# Substitutions in a minibinder against a nitroreductase

The target is a nitroreductase from Actinomycetota.

Target sequence: MKKTAETSTPLLTELAERWSPRAYDNTYELSKAELTAVLEAGRWAPSANNLQPWRFSVVTRGEELHTAIIEQAMSGFNAAWVPNASHIIFISVPAVNQDGNPYPIAWFDAGLAAQNMMVQAQALGLSTHPISGYNHEVVTKLLGLEQDRNSIAAVVLGKQGDMSGLPVPAQEREVAPRTRLSLDEIVLHGLN

Starting binder: NEEKKKKFEEIKKEIKEIEERLKKGGKDPKEIKELKNLVVELYFLFFEDDDVEEIAKLFYKLFNANPDKEDYVEKVLDIVEDILDYFEGLL

Backbone model:
């Protein structure tokens, strides 16, 4: 199912077509080449001073770690649909910079990597959904991450599936039109 | 929030009616599916964003309970009641 963005000017196809489905084919296994291409896109994201603060933890459907994360950490409705996707890619960054100071720009850099991965997945005919609705402390522990890292968000990755398996309210969200604030609302200066 | 409270009571009433039918009539997959729809509707009523950390264990148990088990319906009813109690506590 396609949900192409309504735009005032043409976009790159993948940017216009990428959206966040919840229905995943729970039998689809990414090839190593597909997973590598997605991660490579994240690796080539820009970062402040080229410091590349992002680190990726790939959790695969079928492994014990995946089961543990779903059972112990997934929150709310995410526990019902996330298990069907092929992978969950957790993103973390250092809590402090090299001088020991707060490192908020690392969160911006992580967002650039996440978006690169999502666009690349779209180009491969795959689907993604960024989430943060899980217990970050439990995920940090289960992934064995050092306590000096901040857990940012995760990218759910897989092949889009049949939405008929979702609860009806979630099916309604799946087919709902995509909306965005107008350019006038988000461009605070310089366009008009 | 009177509109949220009113909608909660409407959904709760529907859940209770289904629960009573299941207690009397055994396992009906259509009734179980409707209970799952109603608790997801509660979730979206309280958390407009579906990416929220709350009550994950209850939702996991509900959506991953084995329908082939003899105690399946009893488990579903217990979990749904816990979900109702949780959301009622937020009002």
């Amino acid at each position: 199912m396609k949900k192409t963005a309504e735009t005032s000017t043409p976009l790159l196809t993948e940017l216009a077509e990428r959206w966040s489905p919840r229905a995943y084919d729970n039998t689809y296994e990414l090839s190593k080449a597909e997973l590598t291409a997605v991660l490579e896109a994240g690796r080539w994201a820009p970062s402040a001073n080229n410091l590349q603060p992002w680190r990726f933890s790939v959790v695969t459907r079928g492994e014990e770690l995946h089961t543990a994360i779903i059972e112990q950490a997934m929150s709310g409705f995410n526990a019902a649909w996330v298990p069907n996707a092929s992978h969950i890619i957790f993103i973390s960054v250092p809590a402090v910079n090299q001088d020991g100071n707060p490192y908020p720009i690392a969160w911006f850099d992580a967002g650039l990597a996440a978006q690169n991965m999502m666009v690349q997945a779209q180009a491969l005919g795959l689907s993604t959904h960024p989430i943060s609705g899980y217990n970050h402390e439990v995920v940090t522990k289960l992934l064995g991450l050092e306590q000096d890292r901040n857990s940012i968000a995760a990218v759910v990755l897989g092949k889009q599936g049949d939405m008929s398996g979702l609860p009806v309210p979630a099916q309604e969200r799946e087919v709902a039109p995509r909306t965005r604030l107008s350019l006038d609302e988000i461009v605070l200066h310089g366009l008009n | 929030n009177e509109e949220k409270k009113k909608k909660f009571e409407e959904i709760k009433k529907e859940i209770k009616e289904i629960e009573e039918r299941l207690k009397k009539g055994g396992k009906d997959p259509k009734e179980i599916k409707e209970l799952k729809n109603l608790v997801v509707e509660l979730y979206f009523l309280f958390f407009e964003d579906d990416d929220v950390e709350e009550i994950a264990k209850l939702f996991y148990k509900l959506f991953n309970a084995n329908p082939d088990k003899e105690d399946y319906v009893e488990k579903v009813l217990d979990i749904v009641e816990d979900i109702l109690d949780y959301f009622e506590g937020l009002l």

Every structure here is a computer model, and every effect on binding is predicted from those models rather than measured.

## Phe44 to Lys and Asn64 to Asp

What happens when the binder's Phe44, in helix 2, becomes Lys and Asn64, in helix 3, becomes Asp? The variant scores below the starting design, which remains the template for further substitutions. Neither binder docks reliably, so contacts cannot explain the difference.

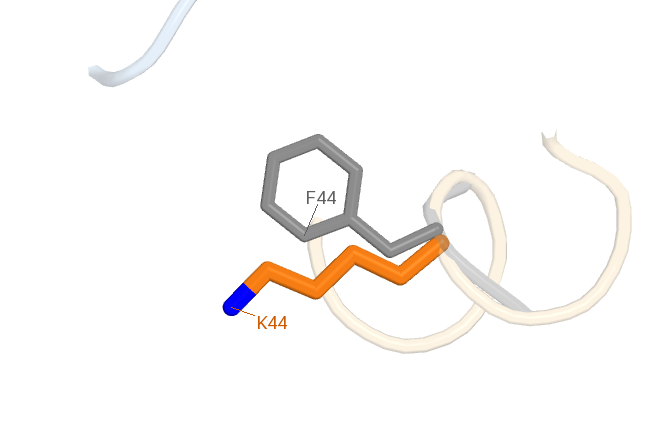
Phe44 to Lys, with the old side chain gray and the new one orange; target residues, blue in these close-ups, are too distant to appear here. Here and below, any dashes link polar atoms that lie close in one sampled model; some don't hold up in repeat predictions, and the text doesn't count them.

## Phe44 to Ser

How does a small, polar Ser fare in place of Phe44? It is predicted to diminish binding. The aromatic ring may be useful, but neither model settles on a site that would show why.

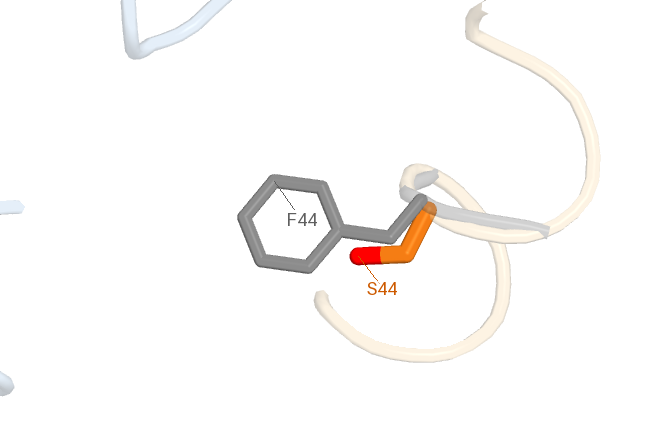
Phe44 to Ser, with no target residue near enough to draw.

## Phe59 to Tyr and Phe63 to His

What if two helix 3 rings become more polar, Phe59 as Tyr and Phe63 as His? The pair is computed to be unfavorable. The binder's placement stays uncertain, leaving no contacts to interpret.

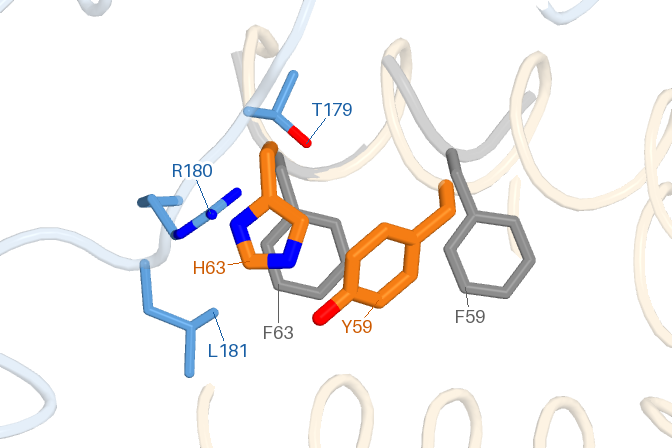
Phe59 to Tyr and Phe63 to His, with target Thr179, Arg180 and Leu181.

## Ala56 to Gly

What comes of trimming Ala56, in helix 3, to Gly? This is predicted to boost binding, and the variant becomes the template. The binder now adopts a well-defined position, with Gly56 grazing target Met74, Ser75, Gly76 and Ala79. Removing the methyl group probably lets the helix sit closer to this stretch of the target.

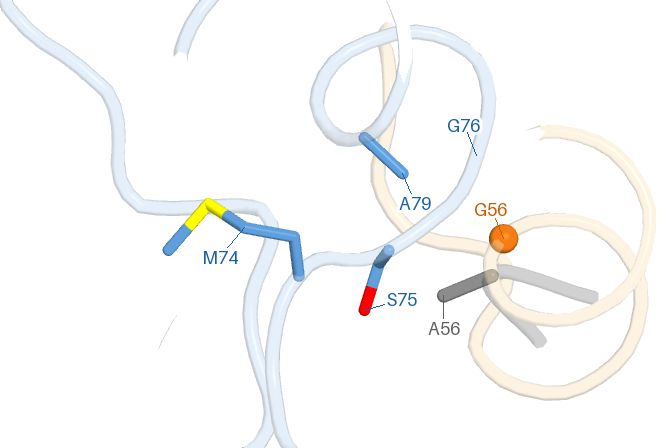
Ala56 to Gly, with target Met74, Ser75, Gly76 and Ala79.

## Phe44 to Gln and Tyr60 to Pro

How does the template respond to Gln for Phe44 and Pro for Tyr60? The result is a large predicted loss. Phe44 lies against target Phe77, Pro169, Ala170 and Arg173, and Tyr60 against target Ile70 and Glu71, whereas the variant has no dependable placement. Two rings are gone and proline may distort helix 3, so either substitution could be responsible.

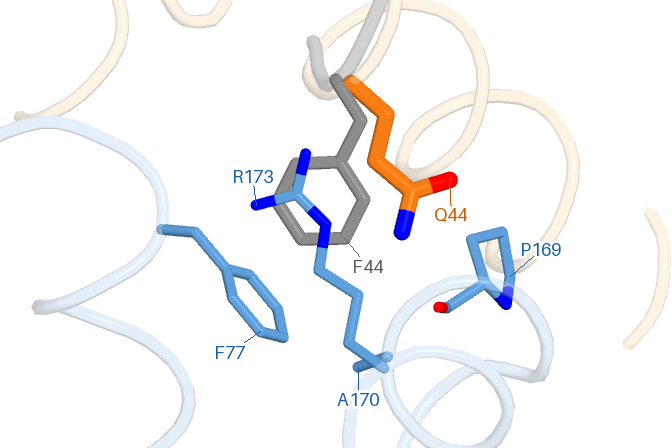
Phe44 to Gln, with target Phe77, Pro169, Ala170 and Arg173.

## Val40 to Tyr

What does enlarging Val40, in helix 2, to Tyr do? It is predicted to destabilize the complex severely. Val40 nestles among target Phe77, Pro167 and Pro169, and with Tyr the docking becomes uncertain. This nonpolar spot seems too tight for a large ring with a hydroxyl group.

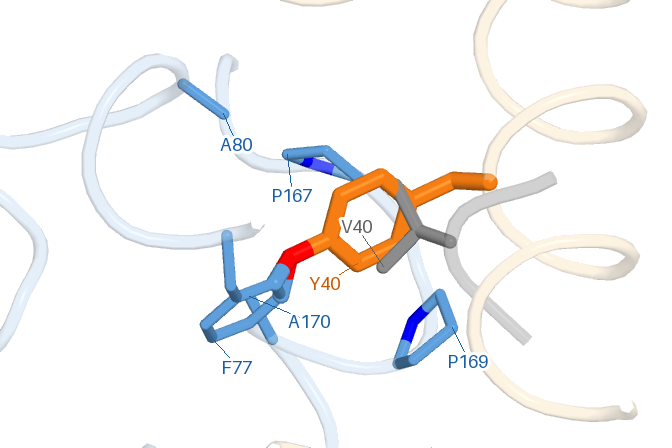
Val40 to Tyr, with target Phe77, Ala80, Pro167, Pro169 and Ala170.

## Gly56 to Ser and Phe63 to Leu

What if Gly56 becomes Ser while Phe63 becomes Leu? The variant scores far below the template. Gly56 skims the target loop around Ser75 and Phe63 rests on target Ala80 and Pro167, but the variant finds no clear position. Ser may crowd the loop, or Leu may cover less surface than the ring.

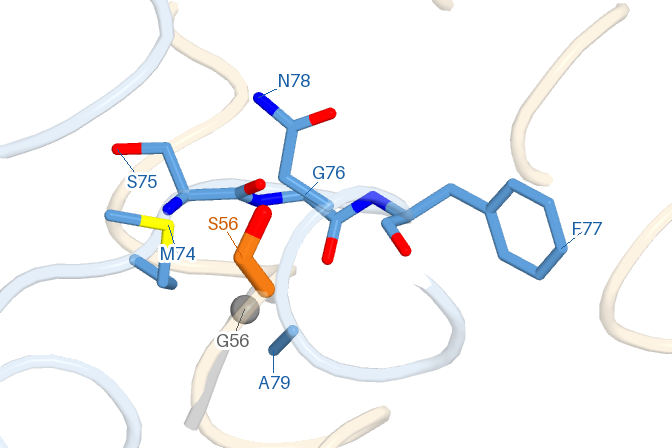
Gly56 to Ser, with target residues Met74 through Ala79.

## Glu41 to Lys and Glu53 to Lys

What is the effect of reversing two charges, with Lys replacing Glu41 and Glu53? The pair is predicted to diminish binding. In the template, Glu41 in helix 2 brushes target Pro169, and loop residue Glu53 hydrogen-bonds to target Asn135. The variant cannot be placed reliably, perhaps because of the altered charge or the loss of that bond.

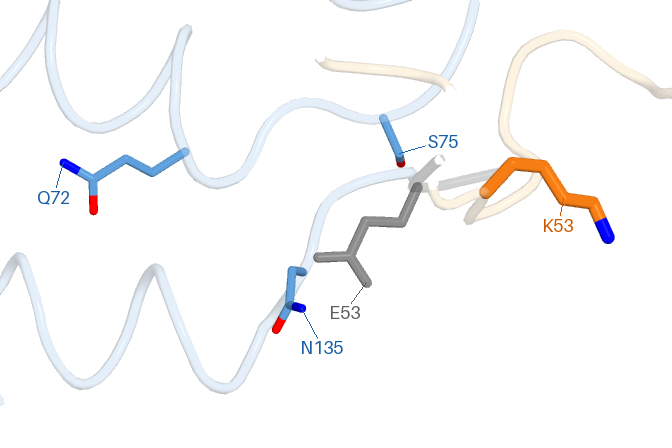
Glu53 to Lys, with target Gln72, Ser75 and Asn135.

## Asp51 to Glu and Asn64 to Phe

How do Glu for loop residue Asp51 and Phe for Asn64 fare together? They are predicted to stabilize the complex, and both enter the template. Glu51 gives up the contact Asp51 makes with target Gly133. Where Asn64 only grazes target Ala79, Phe64 lies on target Ala80, Pro83 and Asn84, and binder Tyr60 now reaches Pro83 too. The added nonpolar packing is a plausible cause, though neither substitution is tested alone.

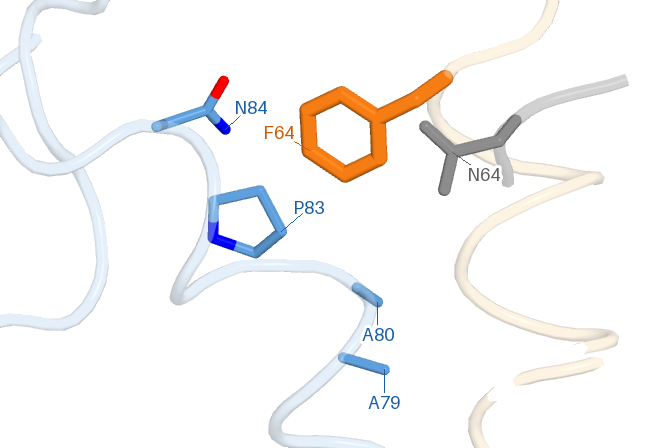
Asn64 to Phe, with target Ala79, Ala80, Pro83 and Asn84.

## Lys36 to Leu

What follows when Lys36, in helix 2, becomes a nonpolar Leu? The substitution is computed to be highly unfavorable. Both side chains make only glancing contact with target Pro167, so the contacts do not account for it.

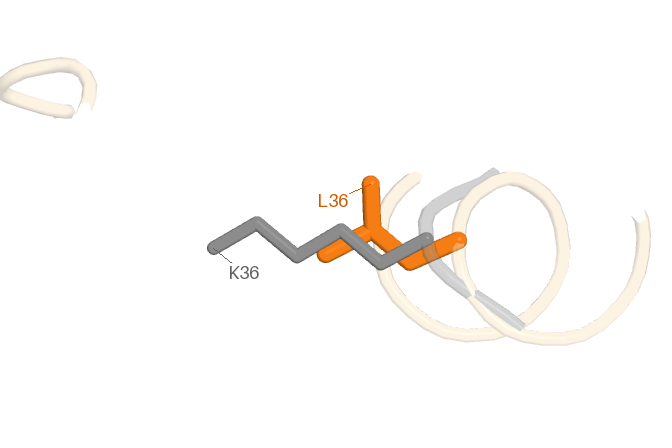
Lys36 to Leu, with no target residue close enough to show.

## Asp50 to Tyr

How does Tyr compare with Asp50 in the binder's loop? It brings a large predicted loss. Asp50 lightly touches target Ser75 and Gly133, while Tyr50 holds no lasting contact, although binder Glu53 gains a backbone hydrogen bond to target Ser75. These small shifts explain little; Asp may matter for the loop's shape or charge.

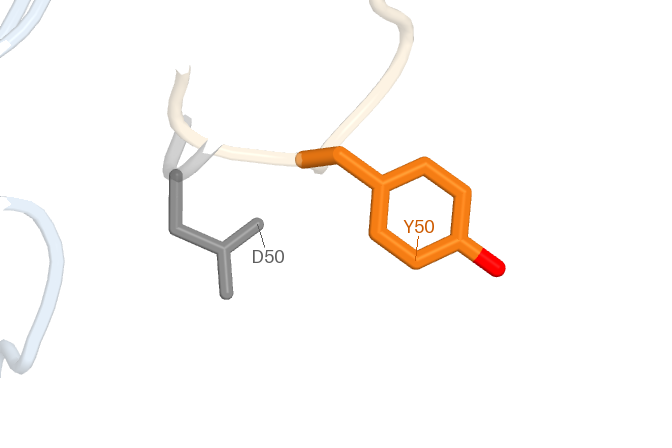
Asp50 to Tyr, with no target residue within drawing range.

## Phe64 to Lys

What happens with a charged Lys in place of Phe64? It is predicted to diminish binding sharply. Packing against target Ala80, Pro83 and Asn84 disappears. Farther away, binder Val52 loses its backbone hydrogen bond with target Gly76, and Glu53 trades target Asn135 for a backbone bond to Ser75. This single substitution supports the idea that the ring helps seat the whole binder.

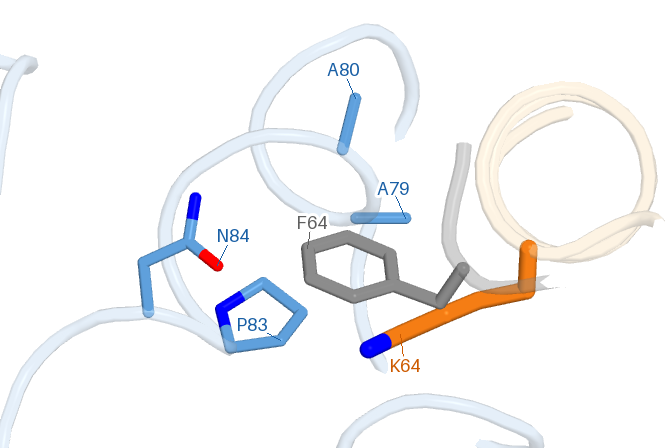
Phe64 to Lys, with target Ala79, Ala80, Pro83 and Asn84.

## Phe59 to Asp and Phe63 to Gln

What if Phe59 becomes Asp and Phe63 becomes Gln? Together they are predicted to destabilize the complex greatly. Phe59 covers target Gly76 and Phe77, and Phe63 covers target Ala80 and Pro167; without them, no consistent docking emerges. Polar side chains probably suit this water-avoiding surface poorly, though their separate effects are unknown.

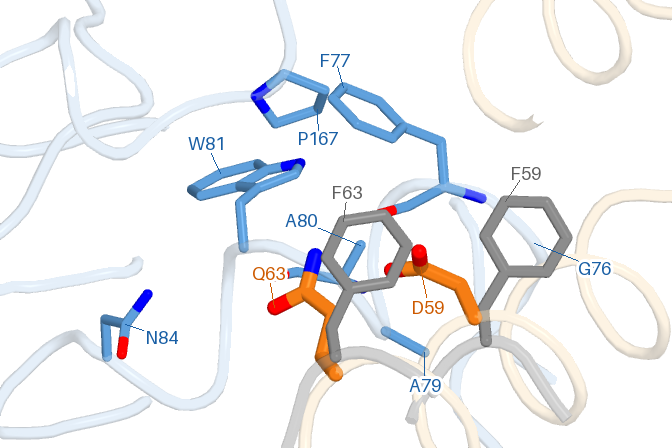
Phe59 to Asp and Phe63 to Gln, with target residues including Gly76, Phe77, Ala80 and Pro167.

## Glu53 to Asn

What does a shorter, neutral Asn do in place of Glu53? It yields a large predicted gain and is carried into the template. Glu53 reaches to target Asn135, whereas Asn53 sits against target Ser75, makes a backbone hydrogen bond to it, and bonds to the backbone of target Gly76. Binder Val52 loses its own bond to Gly76 but gains packing on target Tyr134. The short amide appears well matched to this loop's exposed backbone.

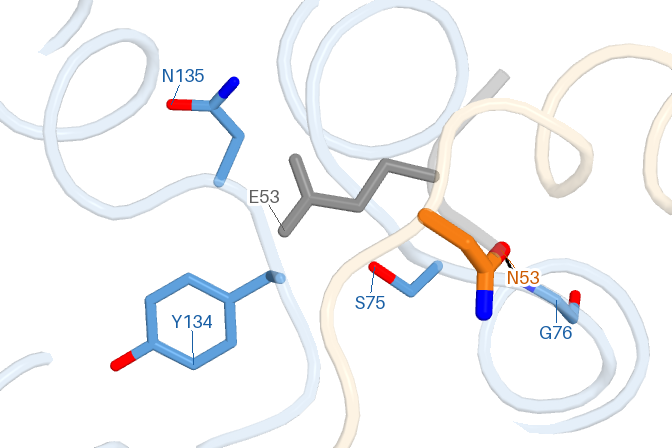
Glu53 to Asn, with target Ser75, Gly76, Tyr134 and Asn135.

## Phe44 to Ala and Asp50 to Tyr

How does Ala for Phe44 combine with Tyr for Asp50? The variant scores far below the template. Ala44 keeps none of the ring's contacts with target Phe77, Pro169 and Arg173, while Tyr50, like Asp50, just brushes target Ser132 and Gly133. Lost packing probably contributes, but Tyr50 alone is very unfavorable in an earlier template.

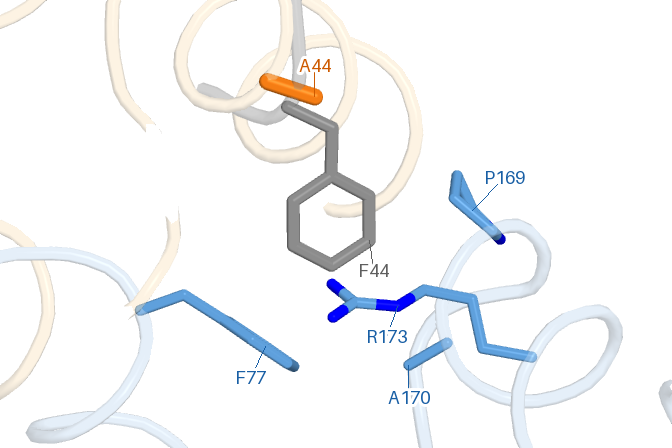
Phe44 to Ala, with target Phe77, Pro169, Ala170 and Arg173.

## Asn37 to Val and Phe64 to Trp

What results from changing Asn37, in helix 2, to Val and Phe64 to Trp? The combination is computed to be strongly unfavorable. Val37 still meets target Pro167 and Pro169 but loses the packing and hydrogen bond that Asn37 makes with target Val168. Trp64 keeps target Pro83 and Asn84 and bonds to the backbone of Ala80, while binder Tyr60 leaves Pro83.

New contacts, from binder Glu41 to target Pro169 and from binder Asp50 to target Asn78 and Ile131, apparently do not compensate. The missing bond, the bulkier ring or both may be the cause.

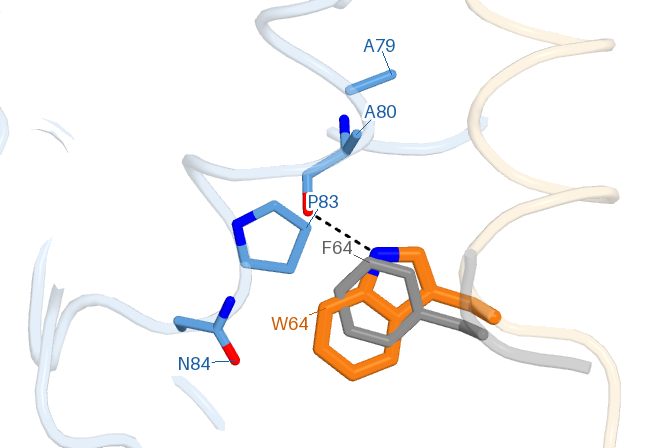
Phe64 to Trp, with target Ala79, Ala80, Pro83 and Asn84.

## Glu31 to Asp

What comes of shortening Glu31, in helix 2, to Asp? Predicted binding is essentially unchanged, and the template keeps Glu31. Neither residue holds a contact with the target, and the charge is the same.

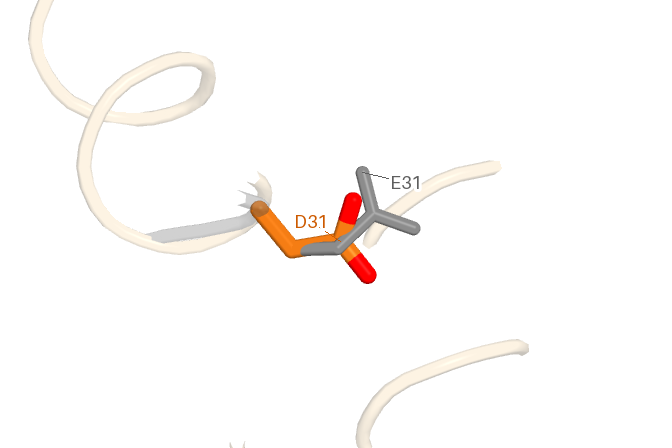
Glu31 to Asp, with no target residue near enough to appear.

## Asp50 to His and Asn53 to Ser

What if the loop takes His for Asp50 and Ser for Asn53? This is predicted to diminish binding greatly. Ser53 keeps the backbone bond to target Ser75 but lacks the packing there and the bond to Gly76, and His50 loses the light contact with target Ser132 and Gly133.

Binder Asp49 also loses its salt bridges to target Arg22 and Arg173, and binder Val52 leaves target Tyr134, although binder Phe44 and Phe63 gain target Arg22 and Phe77, respectively. The loop seems to act as a unit, which either substitution could disturb.

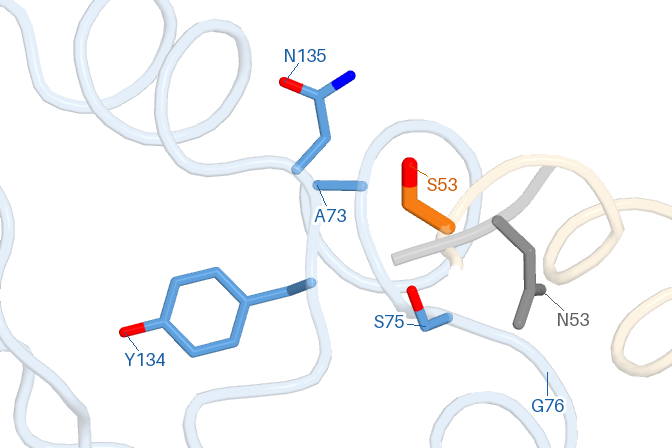
Asn53 to Ser, with target Ala73, Ser75, Gly76, Tyr134 and Asn135.

## The resulting design

The best design combines Asp51 to Glu, Glu53 to Asn, Ala56 to Gly and Asn64 to Phe. It scores far above the starting binder, and its interface is predicted with confidence.

Final binder: NEEKKKKFEEIKKEIKEIEERLKKGGKDPKEIKELKNLVVELYFLFFEDDEVNEIGKLFYKLFFANPDKEDYVEKVLDIVEDILDYFEGLL

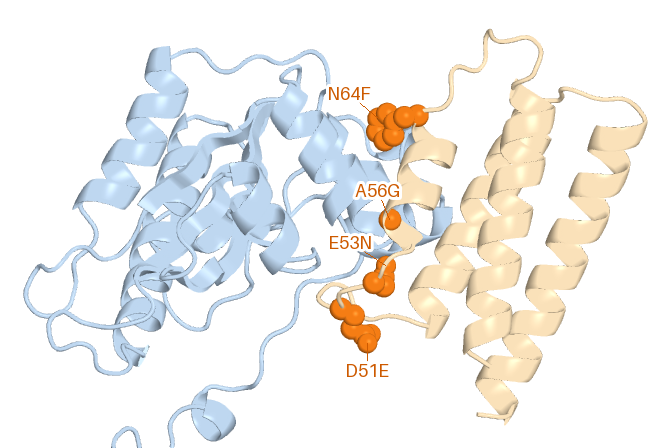
The final complex, with the target pale blue, the binder pale orange and the side chains that differ from the start as orange spheres.

## What this target wants from a binder

The predictions favor a nonpolar face over target Phe77, Ala80, Pro83, Pro167 and Pro169. The binder supplies it with a compact Val40 and the rings of Tyr43, Phe44, Phe59, Tyr60, Phe63 and Phe64. Gly is favored at binder position 56, where helix 3 passes close to the target loop around Ser75.

Around that face, the models favor short polar side chains: binder Asn37 and Asn53 bond to the target backbone at Val168 and Gly76, respectively, and binder Asp49 pairs with target Arg22 and Arg173. Binder Val52 adds packing on target Tyr134 and Asn135.

The predictions argue against a bulky residue at binder position 40 and against small or polar replacements for the interface rings, though several of these appear only in pairs. They also favor keeping Lys36 and Asp50, where the substitutions tried bring large predicted losses despite very little direct contact with the target.